Minibinder design against the replication protein A 14 kDa subunit

The target was the replication protein A 14 kDa subunit from Heteroscleromorpha.

Target sequence: MDGPKTRVNFSMLPKHAGQYVCVVGKNLGVGPGGMTLSLETSDQQKMTAHFSKPQKDPLSAYVELVGKVGPDLSLQVERAVSFGSEFDLDAYNEVVQLSAQLPAIFPSSSY

Starting binder sequence: SAEALRKRYKRLVKVMGFLFNGDQLRENRPKIFSPESRKEMEKKIKKDFKPLLKESNPEMYDAVFN

Predicted structure:
């Protein structure tokens, strides 16, 4: 999957079932076998991310996940990026809400 | 308060700059790593965001630009 995907928070996931989205959140830990990640979203909900391969490299405290939204509102991850030990999730949540009103600010890669 | 709105505006611009700079890195990886590149991205965001902010959040627009 090339290019940026729509950035969402947890509340927006039902509208994107079966679609690829971008979610940023706090890494709450990797499950047994390295196949799952628990994520706290920018609107303070917990969700599960699923990987197709065991995660060998540790992800940072804040992560960006691109993946397909499942019917249980989990994410099947295609790509993960570490954002580091600090990130302003509250501001991110406001950006996501604005992006639904202001698509011109979030054009795919025109910046 | 107007001061609170101005602080929120600054936080929004900073997060958008971080996200859009990261998007550029994924597509054109070596081009934009410098602080100058980030500052240029923030300038573009401010320019594009200003008219959209006036429509979407007039209170924040007034606090920041008036």
């Amino acid at each position: 999957m090339d290019g940026p995907k729509t950035r969402v928070n947890f509340s927006m996931l039902p509208k994107h079932a079966g679609q690829y989205v971008c979610v940023v959140g706090k890494n709450l830990g990797v499950g047994p076998g390295g196949m799952t990640l628990s994520l706290e979203t920018s609107d303070q909900q917990k969700m599960t991310a699923h990987f197709s391969k065991p995660q060998k490299d540790p992800l940072s405290a804040y992560v960006e996940l691109v993946g397909k939204v499942g019917p249980d509102l989990s994410l099947q991850v295609e790509r993960a990026v570490s954002f580091g030990s600090e990130f302003d999730l509250d501001a991110y949540n406001e950006v996501v809400q604005l992006s639904a009103q202001l698509p011109a600010i979030f054009p795919s890669s025109s910046y | 308060s107007a001061e609170a709105l101005r602080k929120r505006y600054k936080r929004l611009v900073k997060v958008m700059g971080f996200l859009f700079n990261g998007d550029q890195l994924r597509e054109n990886r070596p081009k934009i790593f410098s602080p100058e590149s980030r500052k240029e991205m923030e300038k573009k965001i401010k320019k594009d965001f200003k008219p959209l902010l006036k429509e979407s959040n007039p209170e924040m627009y007034d606090a920041v630009f008036n």

All structures and outcomes here were predicted by computer, and none was measured in an assay.

The first mutant, with Val15Tyr and Phe20Pro in the binder's first helix, was predicted to bind far worse than the starting design. Val15 had rested against the target's Asp88, Ala91 and Tyr92, and Phe20 against its Phe106 and Tyr111. The mutant could not be placed reliably on the target. Proline may have disrupted the helix, or tyrosine may have overfilled the valine's space.

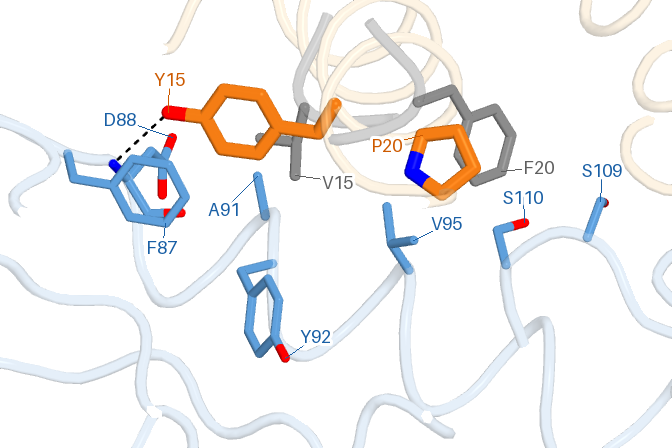
Val15Tyr and Phe20Pro near target Asp88, Ala91 and Tyr92, with old side chains gray, new ones orange and target residues blue. These views use one predicted model apiece and draw its polar contacts as dashes; some don't hold up in repeat predictions, and the text doesn't count them.

What Arg8Trp with Leu19Ile did to predicted binding, relative to the starting design, was reduce it. On the first helix, Arg8 had formed a salt bridge with target Glu94, while Leu19 had lain against target Arg7, Phe83 and Tyr92. No dependable binding mode emerged. Tryptophan cannot pair charges with glutamate, and isoleucine branches closer to the backbone than leucine, so either change could have been responsible.

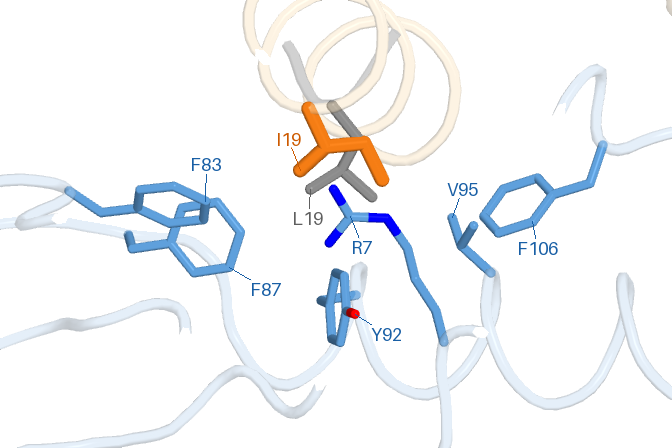
Leu19Ile among target Arg7, Phe83 and Tyr92.

Against the target, Arg11Lys with Lys44Phe made for a worse predicted binder. Arg11, on the first helix, had paired with target Asp88, and Lys44, on the second, had leaned on target Tyr111. The mutant's placement was uncertain. Lysine keeps the charge but lacks arginine's reach, which may have mattered, though the new phenylalanine could equally have been at fault.

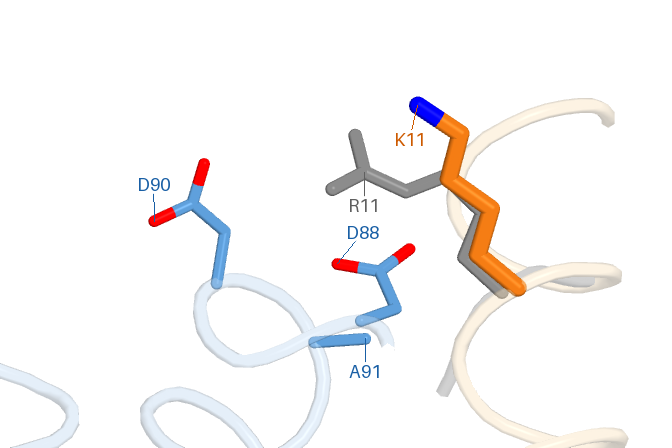
Arg11Lys beside target Asp88, Asp90 and Ala91.

When it came to Ser56Gln, modelled binding stayed about where it was. Ser56, on the second helix, had only grazed target Leu98 and Leu102. The longer glutamine settled against Leu98, but binder Leu52 lost contact with target Ile105, perhaps an even trade. The change was not kept.

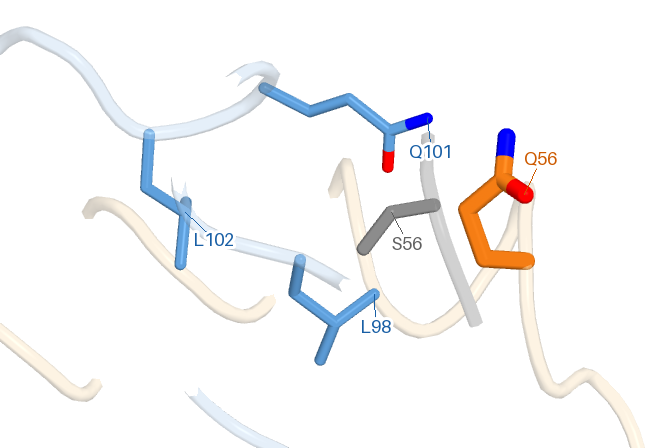
Ser56Gln near target Leu98, Gln101 and Leu102.

Predicted binding after Met16Trp was about the same. Met16, on the first helix, had touched target Val95 and Phe106, whereas tryptophan retained only Phe106. Binder Phe20, Gln24 and Lys44 also stopped resting on target Tyr111, suggesting that this packing contributed little. The starting design remained the best design so far.

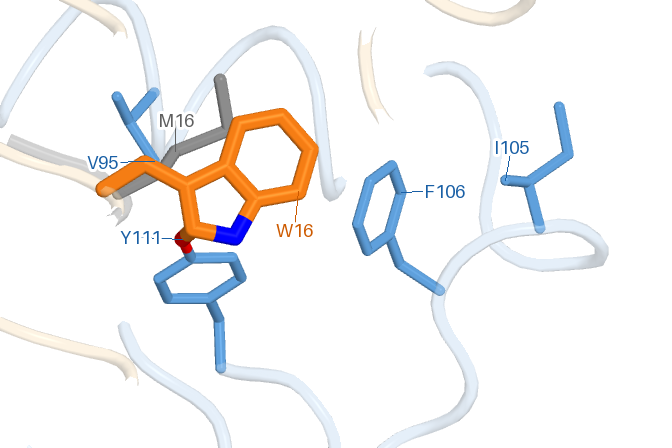
Met16Trp with target Val95, Phe106 and Tyr111.

The mutant with Arg8Ile and Lys44Leu was predicted to bind far worse. It had no convincing bound arrangement. Two positive side chains, which had met target Glu94 and Tyr111 respectively, became hydrophobic. Losing the Glu94 salt bridge was a plausible cause, shared with the Arg8Trp mutant, but neither position was changed alone.

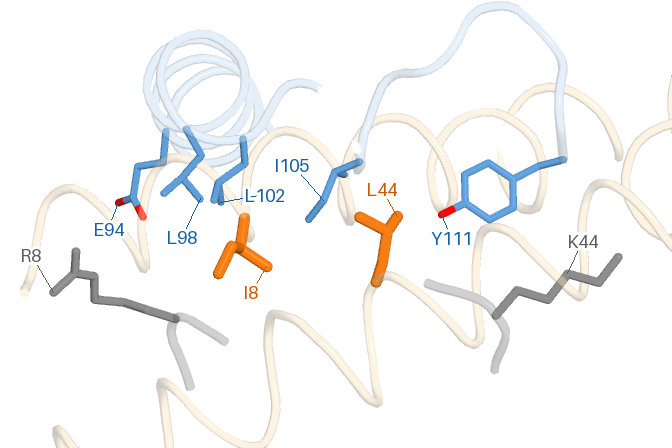
Arg8Ile and Lys44Leu laid onto the earlier design's pose, with target Glu94, Leu98 and Tyr111.

What Gln24Ile did to computed binding was essentially nothing. Gln24, on the first helix, had rested on target Tyr111 and hydrogen-bonded to its backbone. Isoleucine cannot make that bond and found no lasting partner, while binder Arg26 moved away from the like charge of target Arg79. The hold on Tyr111, the target's last residue, again seemed dispensable. The change was dropped.

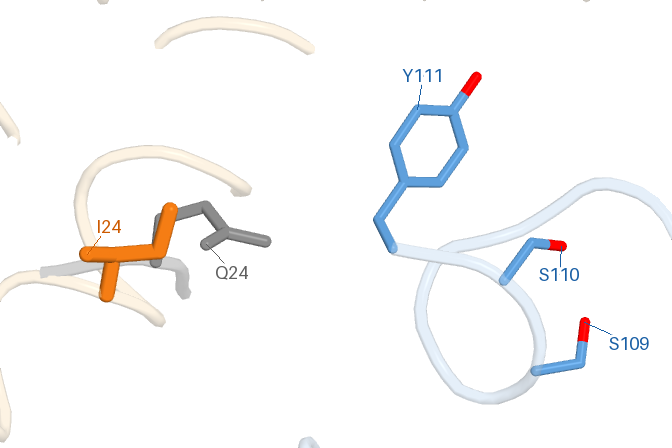
Gln24Ile near target Ser109, Ser110 and Tyr111.

Arg11Leu with Phe49Ala made for a far worse predicted binder than the starting design. Leucine could not replace Arg11's salt bridge to target Asp88, and alanine removed the second-helix ring that had covered target Leu98 and Ile105. Either loss may explain why the mutant found no clear position on the target.

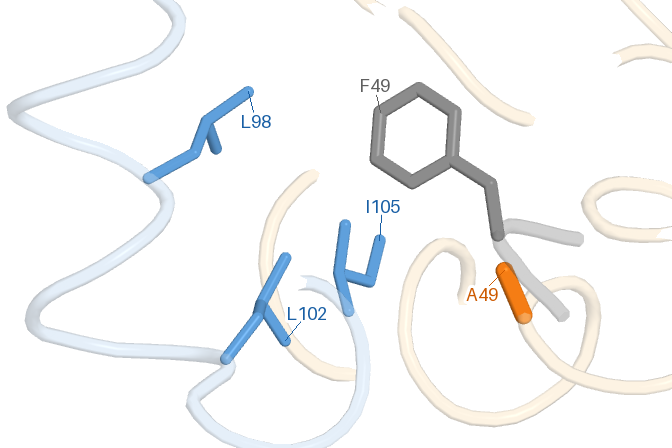
Phe49Ala laid onto the earlier design's pose, with target Leu98, Leu102 and Ile105.

When it came to Glu27Leu, predicted binding got far better. Glu27, on the first helix, had only brushed target Gly3 and Pro4, and leucine made no consistent contact, so local contacts did not explain the gain. Elsewhere, binder Arg8 and Arg11 gained salt bridges to target Asp90, and binder Met16 reached target Leu102. Binder Val15 lost its packing against target Ala91, as did binder Phe20 and Gln24 against target Tyr111. Removing a negative charge or steadying the helix may have helped the binder settle. This mutant became the best design so far.

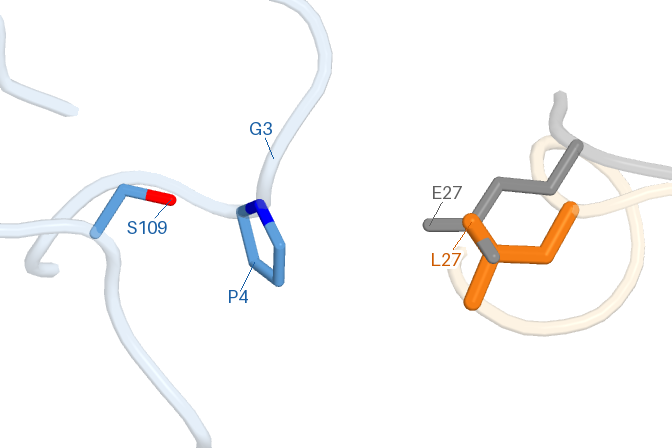
Glu27Leu near target Gly3, Pro4 and Ser109.

Modelled binding after Leu19Trp with Arg26Asn was far weaker than that of the Glu27Leu design. Tryptophan kept Leu19's contacts with target Arg7, Tyr92 and Phe106 but exchanged Phe83 for Phe87. Further along the first helix, asparagine gave up Arg26's salt bridge with target Glu64, along with its closeness to the like charges of target Arg7 and Arg79. The binder shifted, bringing its Leu12 onto target Val95 and its Val15 onto target Ala91, and breaking the salt bridge from its Asp23 to target Arg7. The bulky ring may have displaced the helix, or the lost charge pairs may have released it.

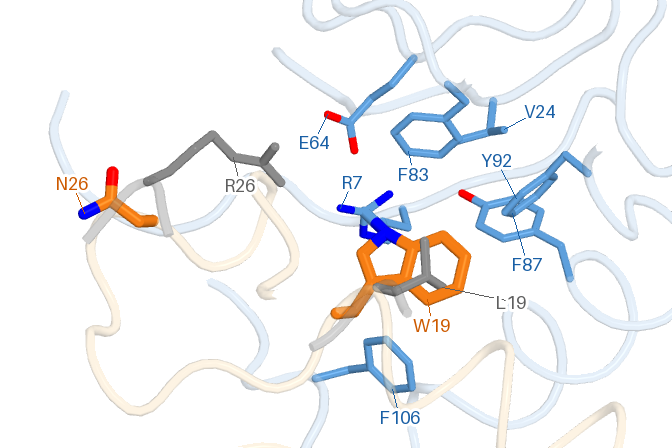
Leu19Trp and Arg26Asn with target Arg7, Glu64, Phe83 and Phe87.

The mutant with Asn21Leu and Phe33Lys was predicted to bind better than the best design so far. Neither position 21, on the first helix, nor position 33, in a loop, held a stable target contact before or after. Binder Leu12, Arg26 and Phe49 gained packing against target Val95, Arg79 and Ile105 respectively, while the salt bridges to target Asp90 and the contact of binder Ile45 with target Ile105 disappeared. The benefit was presumably indirect, perhaps through the binder's own fold. Both changes were carried forward.

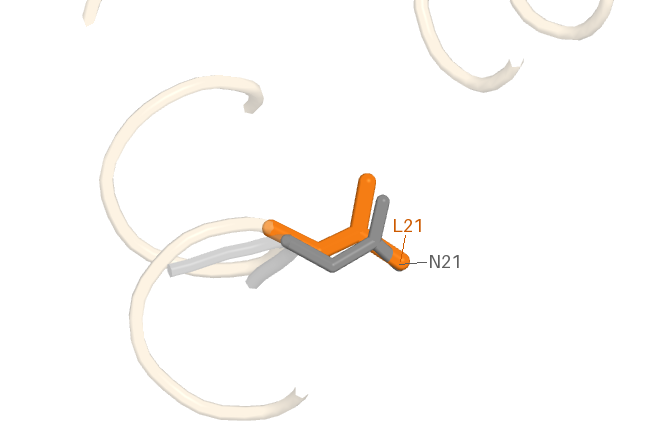
Asn21Leu, with no target residue close enough to be drawn.

What Leu12Phe with Leu19Phe did to predicted binding was reduce it sharply. On the first helix, Leu12 had fitted against target Ala91, Glu94 and Val95, and Leu19 against target Arg7, Phe83, Tyr92 and Phe106. The mutant gave no trustworthy complex. Phenylalanine is hydrophobic too, but larger and more rigid, so one or both sites probably lacked room for it.

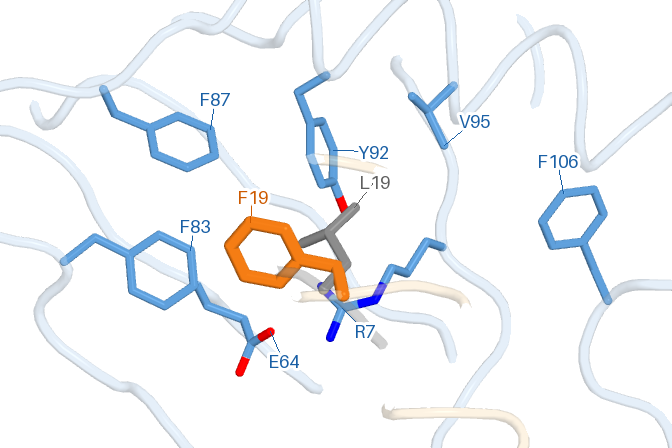
Leu19Phe among target Arg7, Phe83, Tyr92 and Phe106.

Against the target, Leu12Gly made for a worse modelled binder. Where leucine had covered target Ala91, Glu94 and Val95, glycine merely skimmed Ala91 and Val95. Binder Val15 regained contact with Ala91, apparently without making up the loss. Glycine probably left a gap and may also have loosened the helix.

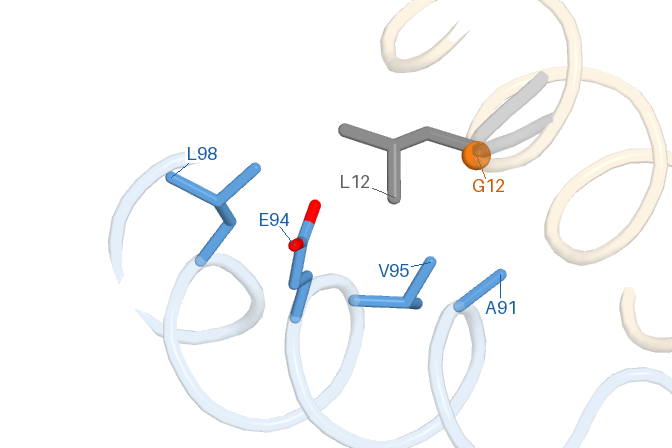
Leu12Gly facing target Ala91, Glu94 and Val95.

With Leu21Asn and Ser56Lys, computed binding stayed about where it was. Position 21 remained clear of the target, while lysine lay against target Leu98 where serine had only grazed target Leu102, Ala104 and Ile105. The salt bridges to target Asp90 returned, and binder Ile45 replaced binder Phe49 and Leu53 against target Ile105. Restoring Asn21 without evident cost hinted that Phe33Lys had supplied the earlier gain, although Lys56 could have masked a loss. Neither change was kept.

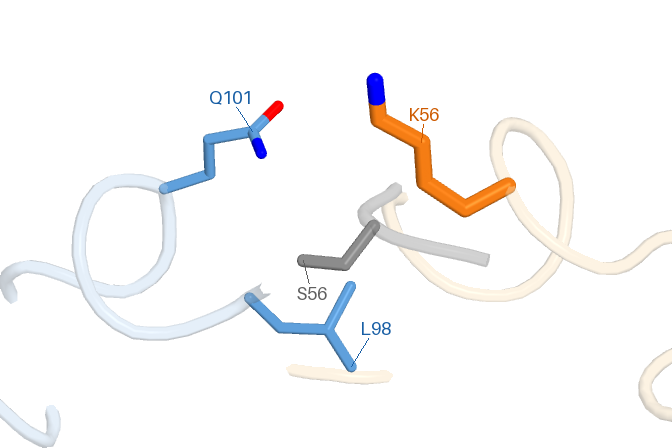
Ser56Lys near target Leu98 and Gln101, with the old binder laid onto the new pose.

Predicted binding after Asp23Glu with Asn57Leu was stronger. On the first helix, glutamate kept Asp23's contact with target Pro4 and stayed near the like charge of target Glu64, but lost the salt bridge to target Arg7. In the loop after the second helix, leucine sat against target Leu102, which Asn57 had hardly reached. Binder Leu12, Met16 and Leu53 lost contact with target Val95, Leu102 and Ile105 respectively. The new hydrophobic pairing of leucines was a plausible source of the gain, but the two changes were not tested apart. Both joined the best design so far.

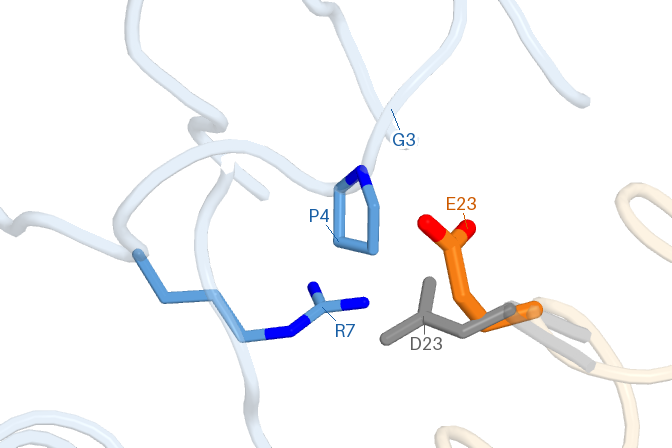
Asp23Glu near target Gly3, Pro4 and Arg7.

The Phe20Tyr mutant was expected to bind about as well as the best design so far. Both rings lay against target Ile105 from the first helix, so the added hydroxyl seemed neither to help nor to interfere. Phe20 was retained.

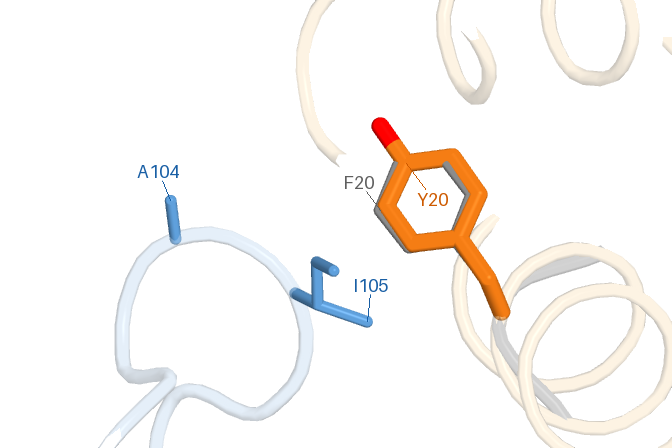
Phe20Tyr beside target Ala104 and Ile105.

The best design overall carried Asn21Leu, Asp23Glu, Glu27Leu, Phe33Lys and Asn57Leu. It was predicted to bind far better than the starting design, with a confidently modelled interface.

Final binder sequence: SAEALRKRYKRLVKVMGFLFLGEQLRLNRPKIKSPESRKEMEKKIKKDFKPLLKESLPEMYDAVFN

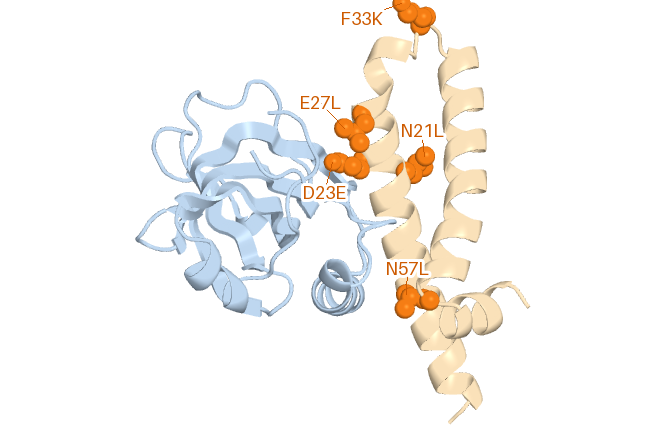
The final complex, with the target pale blue, the binder pale orange and the side chains that differ from the start as orange spheres.

The predictions favored a binder whose first helix laid a closely fitted hydrophobic face on the target. Binder Leu12, Val15 and Met16 covered target Ala91, Tyr92, Val95 and Phe106, binder Phe18 met target Phe83 and Phe87, and binder Leu19 sat among target Arg7, Phe83, Tyr92 and Phe106. Beside this face, arginines at binder positions 8 and 11 paired with target Glu94 and Asp88. Binder Phe20, Phe49, Leu52 and Leu57 extended the hydrophobic cover over target Leu102, Ala104 and Ile105. At binder position 27, leucine, which ended up against target Pro4, was strongly favored over glutamate.

The predictions tolerated tryptophan at binder position 16, tyrosine at 20, isoleucine at 24 and longer polar side chains at 56, but went against glycine at 12. They also went against mutants that replaced Arg8, Arg11, Leu19, Arg26 or Lys44, put aromatic rings at 12 or 15, introduced proline at 20 or trimmed Phe49, although those changes were tested only in pairs.